The target is a DUF4232 domain-containing protein from Streptomyces.

Target sequence: MRLRSALTSALTVTAALTLTATAASATIGTASAASVSRPGICPEKALDLHAAPGGQRNVARISVTNHGDRACVVDRIPTITFRGLDGSAETVPPAESGPYVLSRGERAYAAVRTADPAATEGHVVGSLSVSANPSHLGVTFRAATVGMPRGVHVWVPVTTLWQESRVVADSALAGALG

Starting minibinder sequence: DLEEEIKKYKSLDRAGRILFEREKYRQFIKEAEKSFGGLSTAALDKVRKEFRERYKELWRWVRV

Computed backbone of the complex, before any changes:
């Protein structure tokens, strides 16, 4: 169906061609309007990031809430970095960056294991930082805030993707670590 | 070439460094999946440890 091409033929009478618009609406000047509406990227100031103890050694719980006035997109991979170390937690299961839509007021959840409790390698650092995108500054949480008062042990750190609930995030971490 | 990867990594800002490491990890996992015909959860954990061991110079370089 080629509404655009029709214009080329008959539009010698251009002045009135789109009556049909067929409707209407359908007129192609707005073909972009037929595109799926995608929320834009969440501005960092619209996001509240939280972290808490994870209830197990070397496990932290994180969440992000969209308190802005519209739906927006974060990276489905939580960006988690550690004081004085470069690099970030890897996903379990492995995943690529991609969109995660947060509706207005919606919260998403992830769980982080900073090191296998049995690991003897790694670093102990004073804090970790969480952001919803790699380009965001994020929020820094002290080790005590995540239940690690002697410091965050970092070795092969991993995170779940953002999940719709705390239970799903905790289960995803537990299942990935088996 | 590790030396060139190090120079590239050092030229990137924070976001760029994170994305660079994610891409290297993805490539490493893809190679491991080809070699093993797929990865169980236990095999994946071992591959992650091996990735960290092989790239520990790069990982350590971002310590500041």
């Amino acid at each position: 169906m080629r509404l655009r091409s029709a214009l080329t033929s008959a539009l010698t009478v251009t002045a009135a061609l789109t009556l049909t618009a067929t409707a209407a609406s359908a007129t192609i000047g707005t073909a972009s309007a037929a595109s799926v509406s995608r929320p834009g990227i969440c501005p960092e100031k619209a996001l509240d990031l939280h972290a808490a103890p994870g209830g197990q050694r070397n496990v932290a719980r994180i969440s992000v809430t969209n308190h802005g006035d519209r739906a927006c997109v974060v990276d489905r991979i939580p960006t988690i970095t550690f004081r004085g170390l470069d690099g970030s937690a890897e996903t379990v299961p492995p995943a690529e960056s991609g969109p995660y839509v947060l509706s207005r007021g919606e919260r998403a959840y992830a769980a982080v294991r900073t090191a296998d409790p049995a690991a003897t390698e790694g670093h102990v650092v004073g804090s970790l930082s969480v952001s919803a995108n790699p380009s965001h500054l994020g929020v820094t949480f002290r080790a005590a805030t995540v239940g690690m008062p002697r410091g965050v042990h970092v070795w092969v750190p991993v995170t779940t993707l953002w999940q719709e609930s705390r239970v799903v995030a905790d289960s995803a971490l537990a299942g990935a670590l088996g | 070439d590790l030396e060139e990867e190090i120079k590239k990594y050092k030229s990137l800002d924070r976001a760029g460094r994170i994305l660079f490491e994610r891409e290297k990890y993805r490539q490493f996992i893809k190679e491991a999946e080809k070699s093993f015909g797929g990865l169980s959860t236990a095999a994946l954990d071992k591959v992650r440890k091996e990735f960290r061991e092989r790239y520990k110079e790069l990982w350590r370089w971002v310590r500041v």

Every structure and binding verdict here is computed rather than measured.

Q: Binder Arg52 forms a salt bridge with target Glu90 and rests against target Val156, while Arg63 grazes target His123. Is the p.Arg52Glu, p.Arg63Met mutant predicted to bind more strongly than the starting design?

A: No, it is predicted to bind more weakly, so the start remains the incumbent. No reliable binding arrangement emerges. Repulsion between Glu52 and target Glu90 is plausible, though the two changes are not separated.

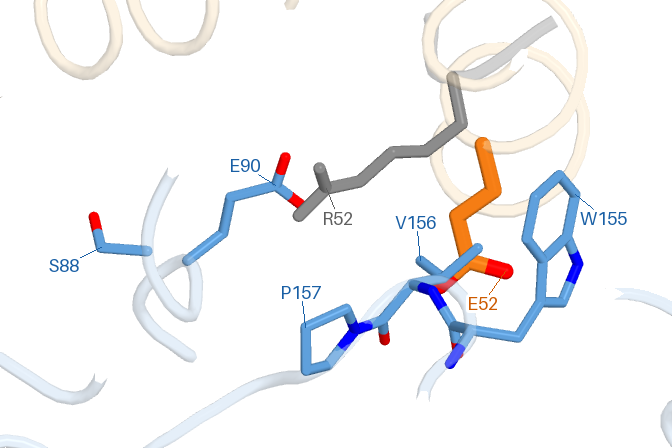
The p.Arg52Glu change, overlaid on the earlier pose, with the old side chain gray, the new one orange and target residues, including Glu90 and Val156, blue. Here and below, any dashes link polar atoms that lie close in one sampled model; the text goes by what most predictions agree on, which may be fewer bonds.

Q: Binder Arg22 pairs with target Asp75, lies against target Ile77 and hydrogen-bonds to target Thr79 and Ser97; Arg63 skims target His123. Would ordering p.Arg22Lys with p.Arg63His give me a better binder than I have now?

A: No, a worse one is expected, and it cannot be placed with confidence. Lysine keeps the charge, so the missing ingredient may be arginine's branched hydrogen-bonding group, although His63 could contribute.

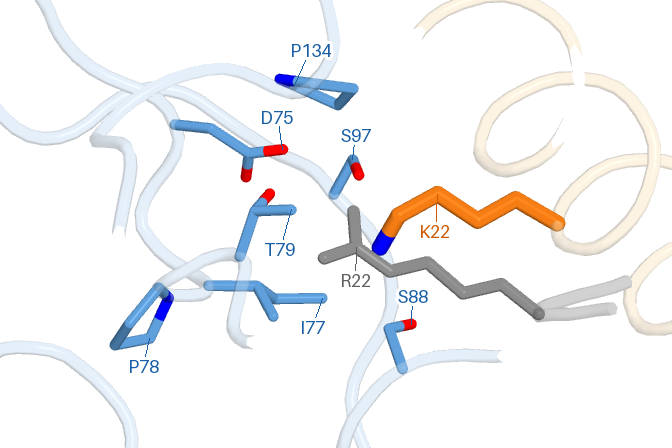
The p.Arg22Lys change near target Asp75, Ile77, Thr79 and Ser97.

Q: Binder Arg52 meets target Glu90 and Val156, while loop residue Trp61 has no stable target contact. Which tag fits p.Arg52Phe with p.Trp61Phe: better, worse or tie?

A: Better, by prediction, and this mutant becomes the incumbent. Phe52 lies against target Val156 and Pro157, while Phe61 finds no lasting partner. The binder shifts, bringing its Glu21 against target Glu90 and letting its Tyr25 hydrogen-bond to the backbone of target Thr91. A nonpolar ring probably suits the valine and proline patch, but neither change is tested alone.

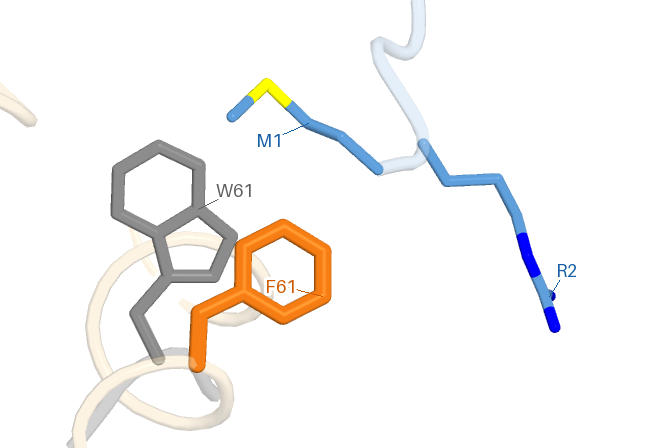
The p.Trp61Phe change with target Met1 and Arg2, the old binder overlaid on the new pose.

Q: Glu23, in binder helix 2, makes no consistent contact with the target. Can p.Glu23Lys out-bind the incumbent?

A: Yes, it is predicted to, and the change is carried forward. Lys23 has no steady partner either, so contacts do not explain the gain. Extra positive charge may suit this rather acidic site from a distance.

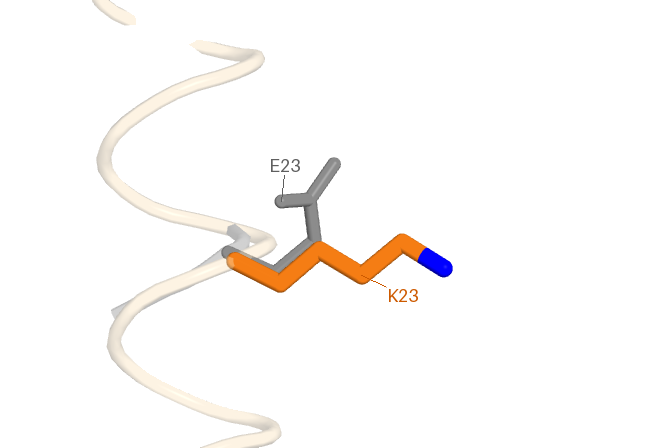
The p.Glu23Lys change, with no target residue near enough to draw.

Q: Binder Tyr25, in helix 2, lies against target Glu90 and Pro94 and hydrogen-bonds to the backbone of target Thr91. Is p.Tyr25His predicted to bind more strongly?

A: No, modelled binding is weaker. His25 touches and hydrogen-bonds to target Glu90 but loses target Thr91 and Pro94. Elsewhere, binder Lys49 gains a salt bridge to target Asp116, and binder Thr41 trades target Leu177 for Ala176. The smaller ring probably cannot span tyrosine's partners.

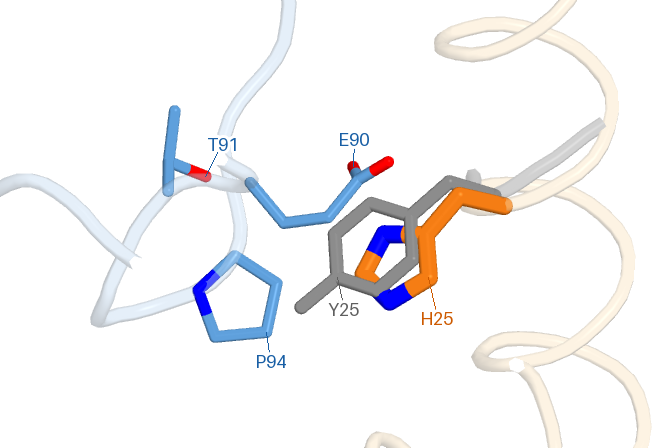
The p.Tyr25His change beside target Glu90, Thr91 and Pro94.

Q: Binder Arg26 forms a salt bridge with target Glu96, Leu44 covers target Pro94, and Arg63 shares a backbone hydrogen bond with target Gly84. Would ordering p.Arg26Gln, p.Leu44Lys and p.Arg63Met together give me a better binder?

A: No, a far worse one is predicted. Gln26 touches target Glu96 and hydrogen-bonds to the backbone of target Ala95, Lys44 loses steady contact, and Met63 meets target Leu85 and His123. The binder moves, losing its Tyr25 bond to target Thr91 and its Thr41 contact with target Leu177. Losing both a charge pair and nonpolar packing is a likely cause.

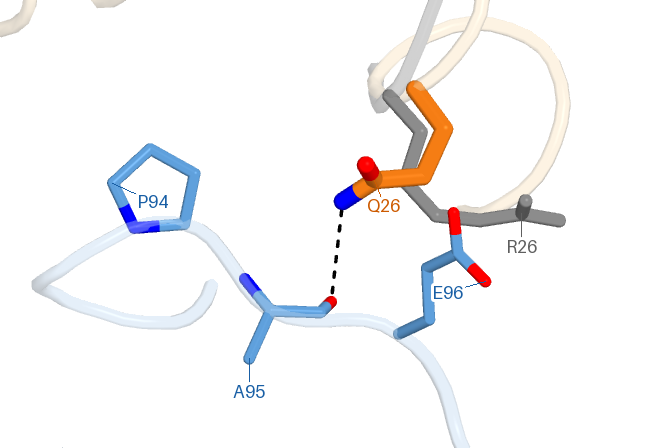
The p.Arg26Gln change beside target Pro94, Ala95 and Glu96.

Q: Phe51, in binder helix 3, only brushes target Glu90. Is p.Phe51Asn better, worse or a tie?

A: Far worse, as computed. Asn51 has no stable target contact, and the pose shifts. Binder Leu19 leaves target Pro134, Thr41 moves from target Leu177 to Ala176, and Arg14 gains a bond to the backbone of target His136. So faint an original contact hardly explains the loss; Phe51 may instead support the packing of the binder's own helices.

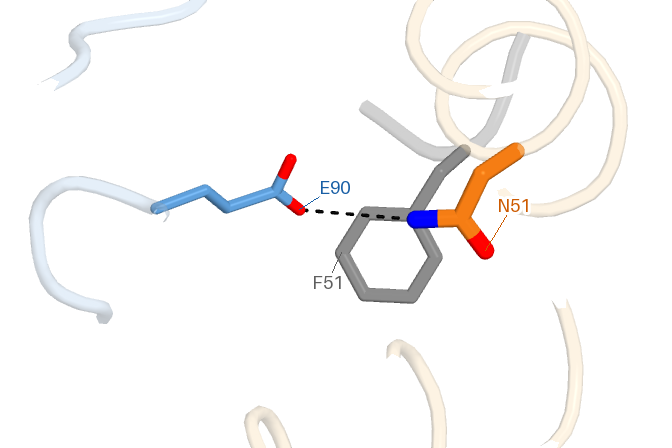
The p.Phe51Asn change near target Glu90.

Q: Binder Tyr25 engages target Glu90, Thr91 and Pro94, and loop residue Val62 rests on target Gly84. Can p.Tyr25Phe with p.Val62Glu out-bind the incumbent?

A: No, it is predicted to fall short. Phe25 retains only target Glu90, and Glu62 scarcely reaches target Gly84. Removing the tyrosine hydroxyl may be responsible, although the new loop charge could also matter.

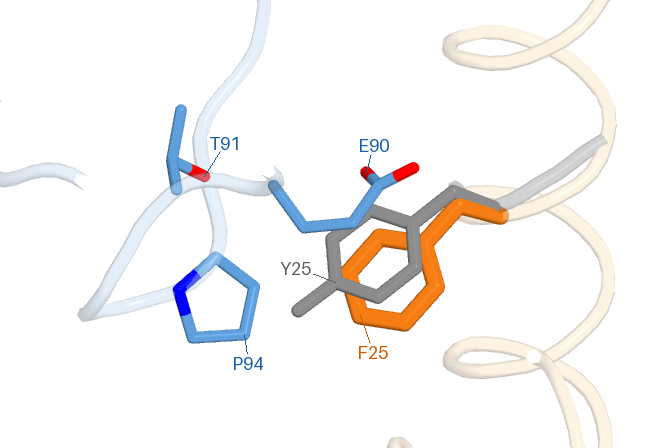
The p.Tyr25Phe change beside target Glu90, Thr91 and Pro94.

Q: Binder Arg22 engages target Asp75, Ile77 and Thr79, while Arg63 bonds backbone to backbone with target Gly84. Is p.Arg22Met with p.Arg63Ile predicted to bind more strongly?

A: No, predicted binding is far weaker, with no dependable pose. Methionine offers neither arginine's charge nor its hydrogen-bond donors. Together with the lysine mutant, this suggests that position 22 needs arginine, though both mutants also alter position 63.

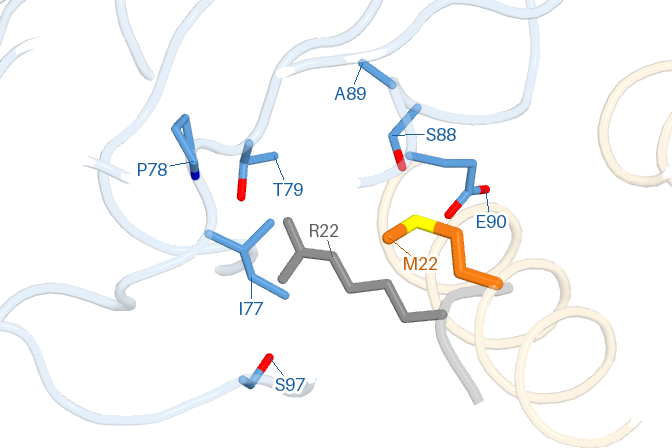
The p.Arg22Met change, overlaid on the earlier pose, near target Ile77, Thr79 and Ser97.

Q: Binder Tyr25 contacts target Glu90, Thr91 and Pro94, and Lys49 in helix 3 grazes target Asp116 and Val156. Would ordering p.Tyr25Phe with p.Lys49Arg improve on what I have?

A: No, a worse binder is expected. Phe25 keeps target Glu90 and Pro94 but lacks the Thr91 bond, and Arg49 has no regular partner. In the shifted pose, binder Tyr9 and Arg14 gain bonds to the target backbone, while binder Leu19 and Thr41 lose packing. Both Phe25 mutants carry a second change, but together they suggest the hydroxyl matters.

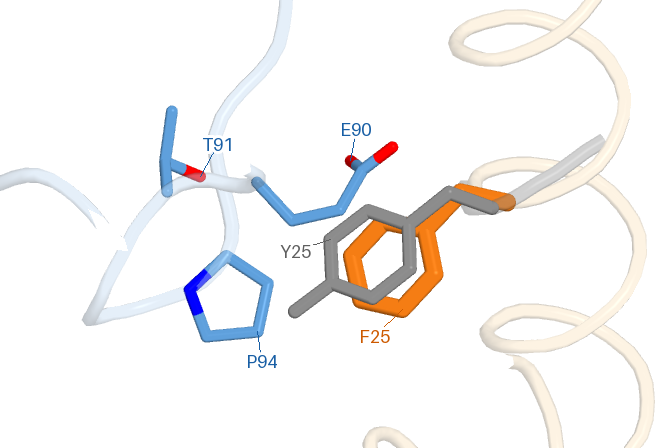
The p.Tyr25Phe change with target Glu90, Thr91 and Pro94.

Q: Asp45, in binder helix 3, just reaches target Arg113. Which tag fits p.Asp45Gln: better, worse or tie?

A: A predicted tie, so the incumbent stays. Gln45 rests against target Leu177 and hydrogen-bonds to its backbone. These contacts may merely offset whatever aspartate contributes.

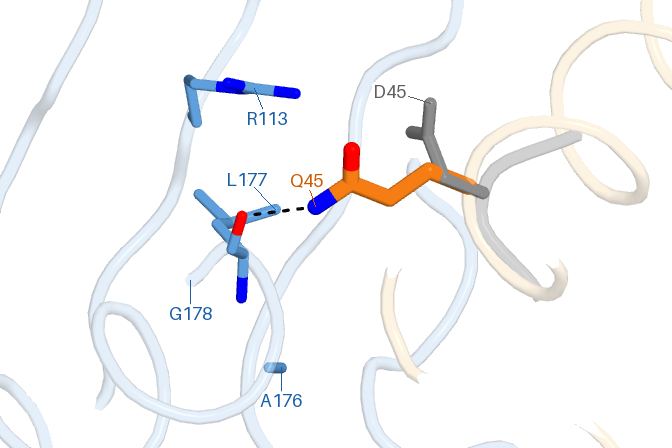
The p.Asp45Gln change near target Arg113 and Leu177.

Q: Binder Glu21 touches target Gly87, hydrogen-bonds to target Ser88 and sits near the like-charged target Glu90. Binder Thr41 and Arg48 rest on target Leu177 and Val92, respectively. Can p.Glu21Ser, p.Thr41Pro and p.Arg48Asn together out-bind the incumbent?

A: No, the mutant falls short in the prediction. All three new residues make only glancing contacts, and binder Arg14 loses its bond to target Thr81. Shorter side chains probably give up more than reduced charge repulsion returns, and proline may disturb helix 3.

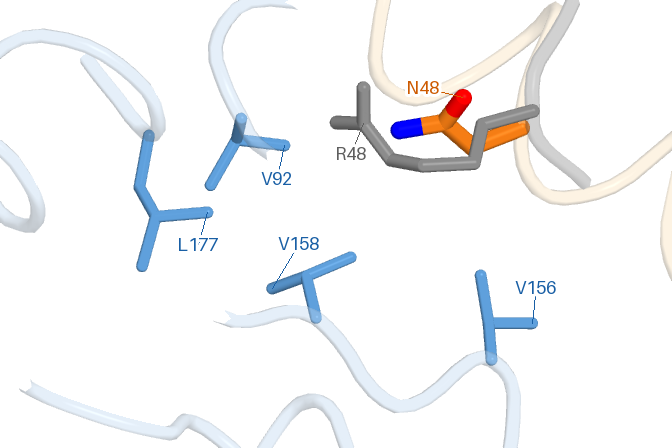
The p.Arg48Asn change near target Val92, Val156 and Val158.

Q: Binder Tyr25 meets target Glu90, Thr91 and Pro94, Arg26 pairs with target Glu96, and Arg63 bonds to the backbone of target Gly84. Is the p.Tyr25His, p.Arg26Leu, p.Arg63Lys mutant predicted to bind more strongly?

A: No, computed binding is weaker. His25 keeps only target Glu90, Leu26 lies against target Pro94 and Glu96, and Lys63 skims target Gly84 and Leu85. Binder Lys30 takes over the salt bridge to target Glu96. Losing tyrosine is a likely contributor, since His25 alone is also unfavorable.

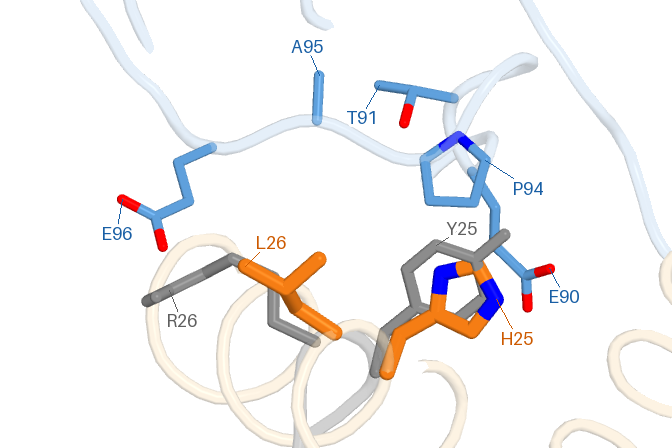
The p.Arg26Leu and p.Tyr25His changes near target Glu90, Thr91, Pro94 and Glu96.

Q: Binder Arg17 forms a salt bridge with target Asp86, Ile18 sits against target Thr79 and Pro134, and Phe52 covers target Trp155, Val156 and Pro157. Would ordering p.Arg17Asn, p.Ile18Trp and p.Phe52Trp together give me a better binder?

A: No, a far worse one is predicted, and its placement is uncertain. The bulky tryptophans may crowd the interface while asparagine removes a charge pair, but their effects cannot be separated.

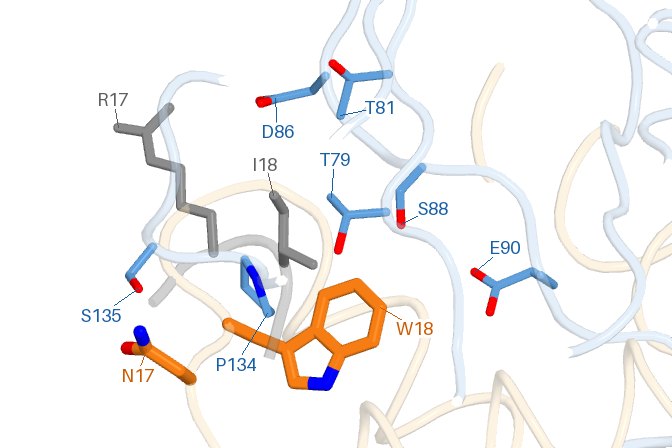
The p.Ile18Trp and p.Arg17Asn changes, overlaid on the earlier pose, near target Thr79, Asp86 and Pro134.

Q: Binder Asp45 grazes target Arg113, loop residue Arg60 has no stable partner, and Arg63 shares a backbone bond with target Gly84. Is the p.Asp45Gln, p.Arg60Leu, p.Arg63Lys mutant better, worse or a tie?

A: Better, as modelled, and all three changes are kept. Gln45 again touches and hydrogen-bonds to target Leu177, Leu60 brushes target Gly87, and Lys63 rests on target His123. Binder Phe61 gains packing with target Phe82, as does Glu21 with target Ser88, while Thr41 moves from target Leu177 to Ala176. Since Gln45 alone ties, the gain probably involves the loop changes or the combination.

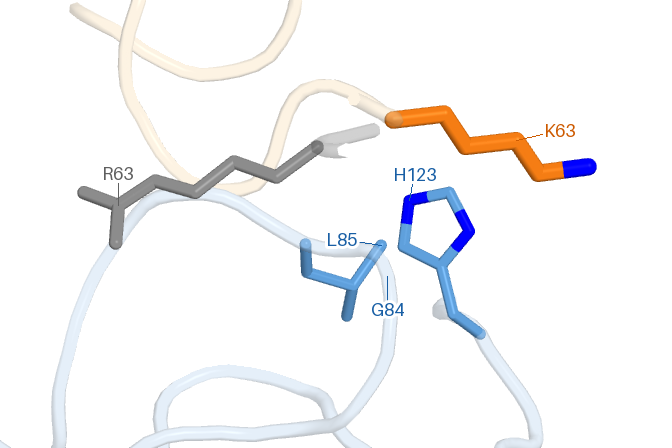
The p.Arg63Lys change near target Gly84, Leu85 and His123, the old binder overlaid on the new pose.

Q: In binder helix 3, Leu44 covers target Pro94, and Phe52 lies against target Trp155 and Val156. Can p.Leu44Ala with p.Phe52Val out-bind the incumbent?

A: No, it is predicted to fall far short. Val52 keeps both partners, but Ala44 loses steady contact. Binder Tyr25 also loses target Thr91 and Pro94, and Arg26 loses target Ala95. Leu44 may brace this region, since both mutants replacing it lose the Tyr25 bond, though neither isolates it.

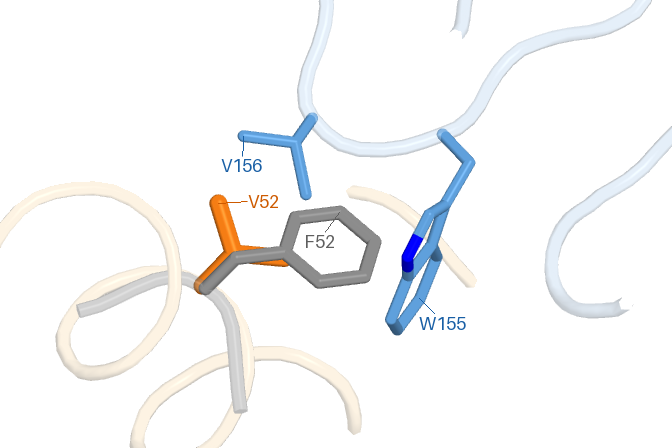
The p.Phe52Val change beside target Trp155 and Val156.

The best design carries p.Glu23Lys, p.Asp45Gln, p.Arg52Phe, p.Arg60Leu, p.Trp61Phe and p.Arg63Lys. It has a confidently modelled interface and is predicted to bind far better than the start.

Final sequence: DLEEEIKKYKSLDRAGRILFERKKYRQFIKEAEKSFGGLSTAALQKVRKEFFERYKELWLFVKV

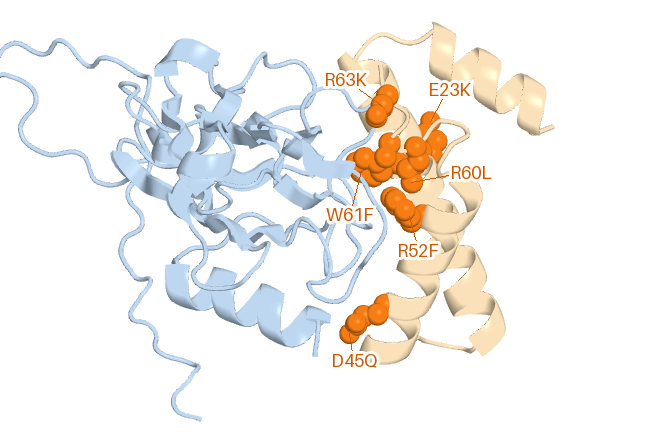
The whole final complex, with the target pale blue, the binder pale orange and side chains that differ from the start as orange spheres.

Against this target, the predictions favor a helix 2 whose Arg17, Arg22 and Arg26 meet target Asp86, Asp75 and Glu96, respectively. Binder Arg14, Glu21 and Tyr25 supply hydrogen bonds, with tyrosine preferred over histidine or phenylalanine. They also favor nonpolar side chains over nonpolar patches: binder Ile18 on target Pro134, Leu44 on target Pro94, and Phe52 on target Trp155 and Val156. In the closing loop, binder Phe61 nestles against target Phe82 and Leu85, while the backbone bonds to target Gly84 and Asp86. Binder Lys23 and Phe51 are favored despite little direct contact.

The predictions argue against replacing binder Arg22 or Tyr25 and against putting asparagine at position 51. Less certainly, because the evidence comes from combined changes, they disfavor a small or charged residue at binder position 44, extra bulk at 18, and an acid at 52.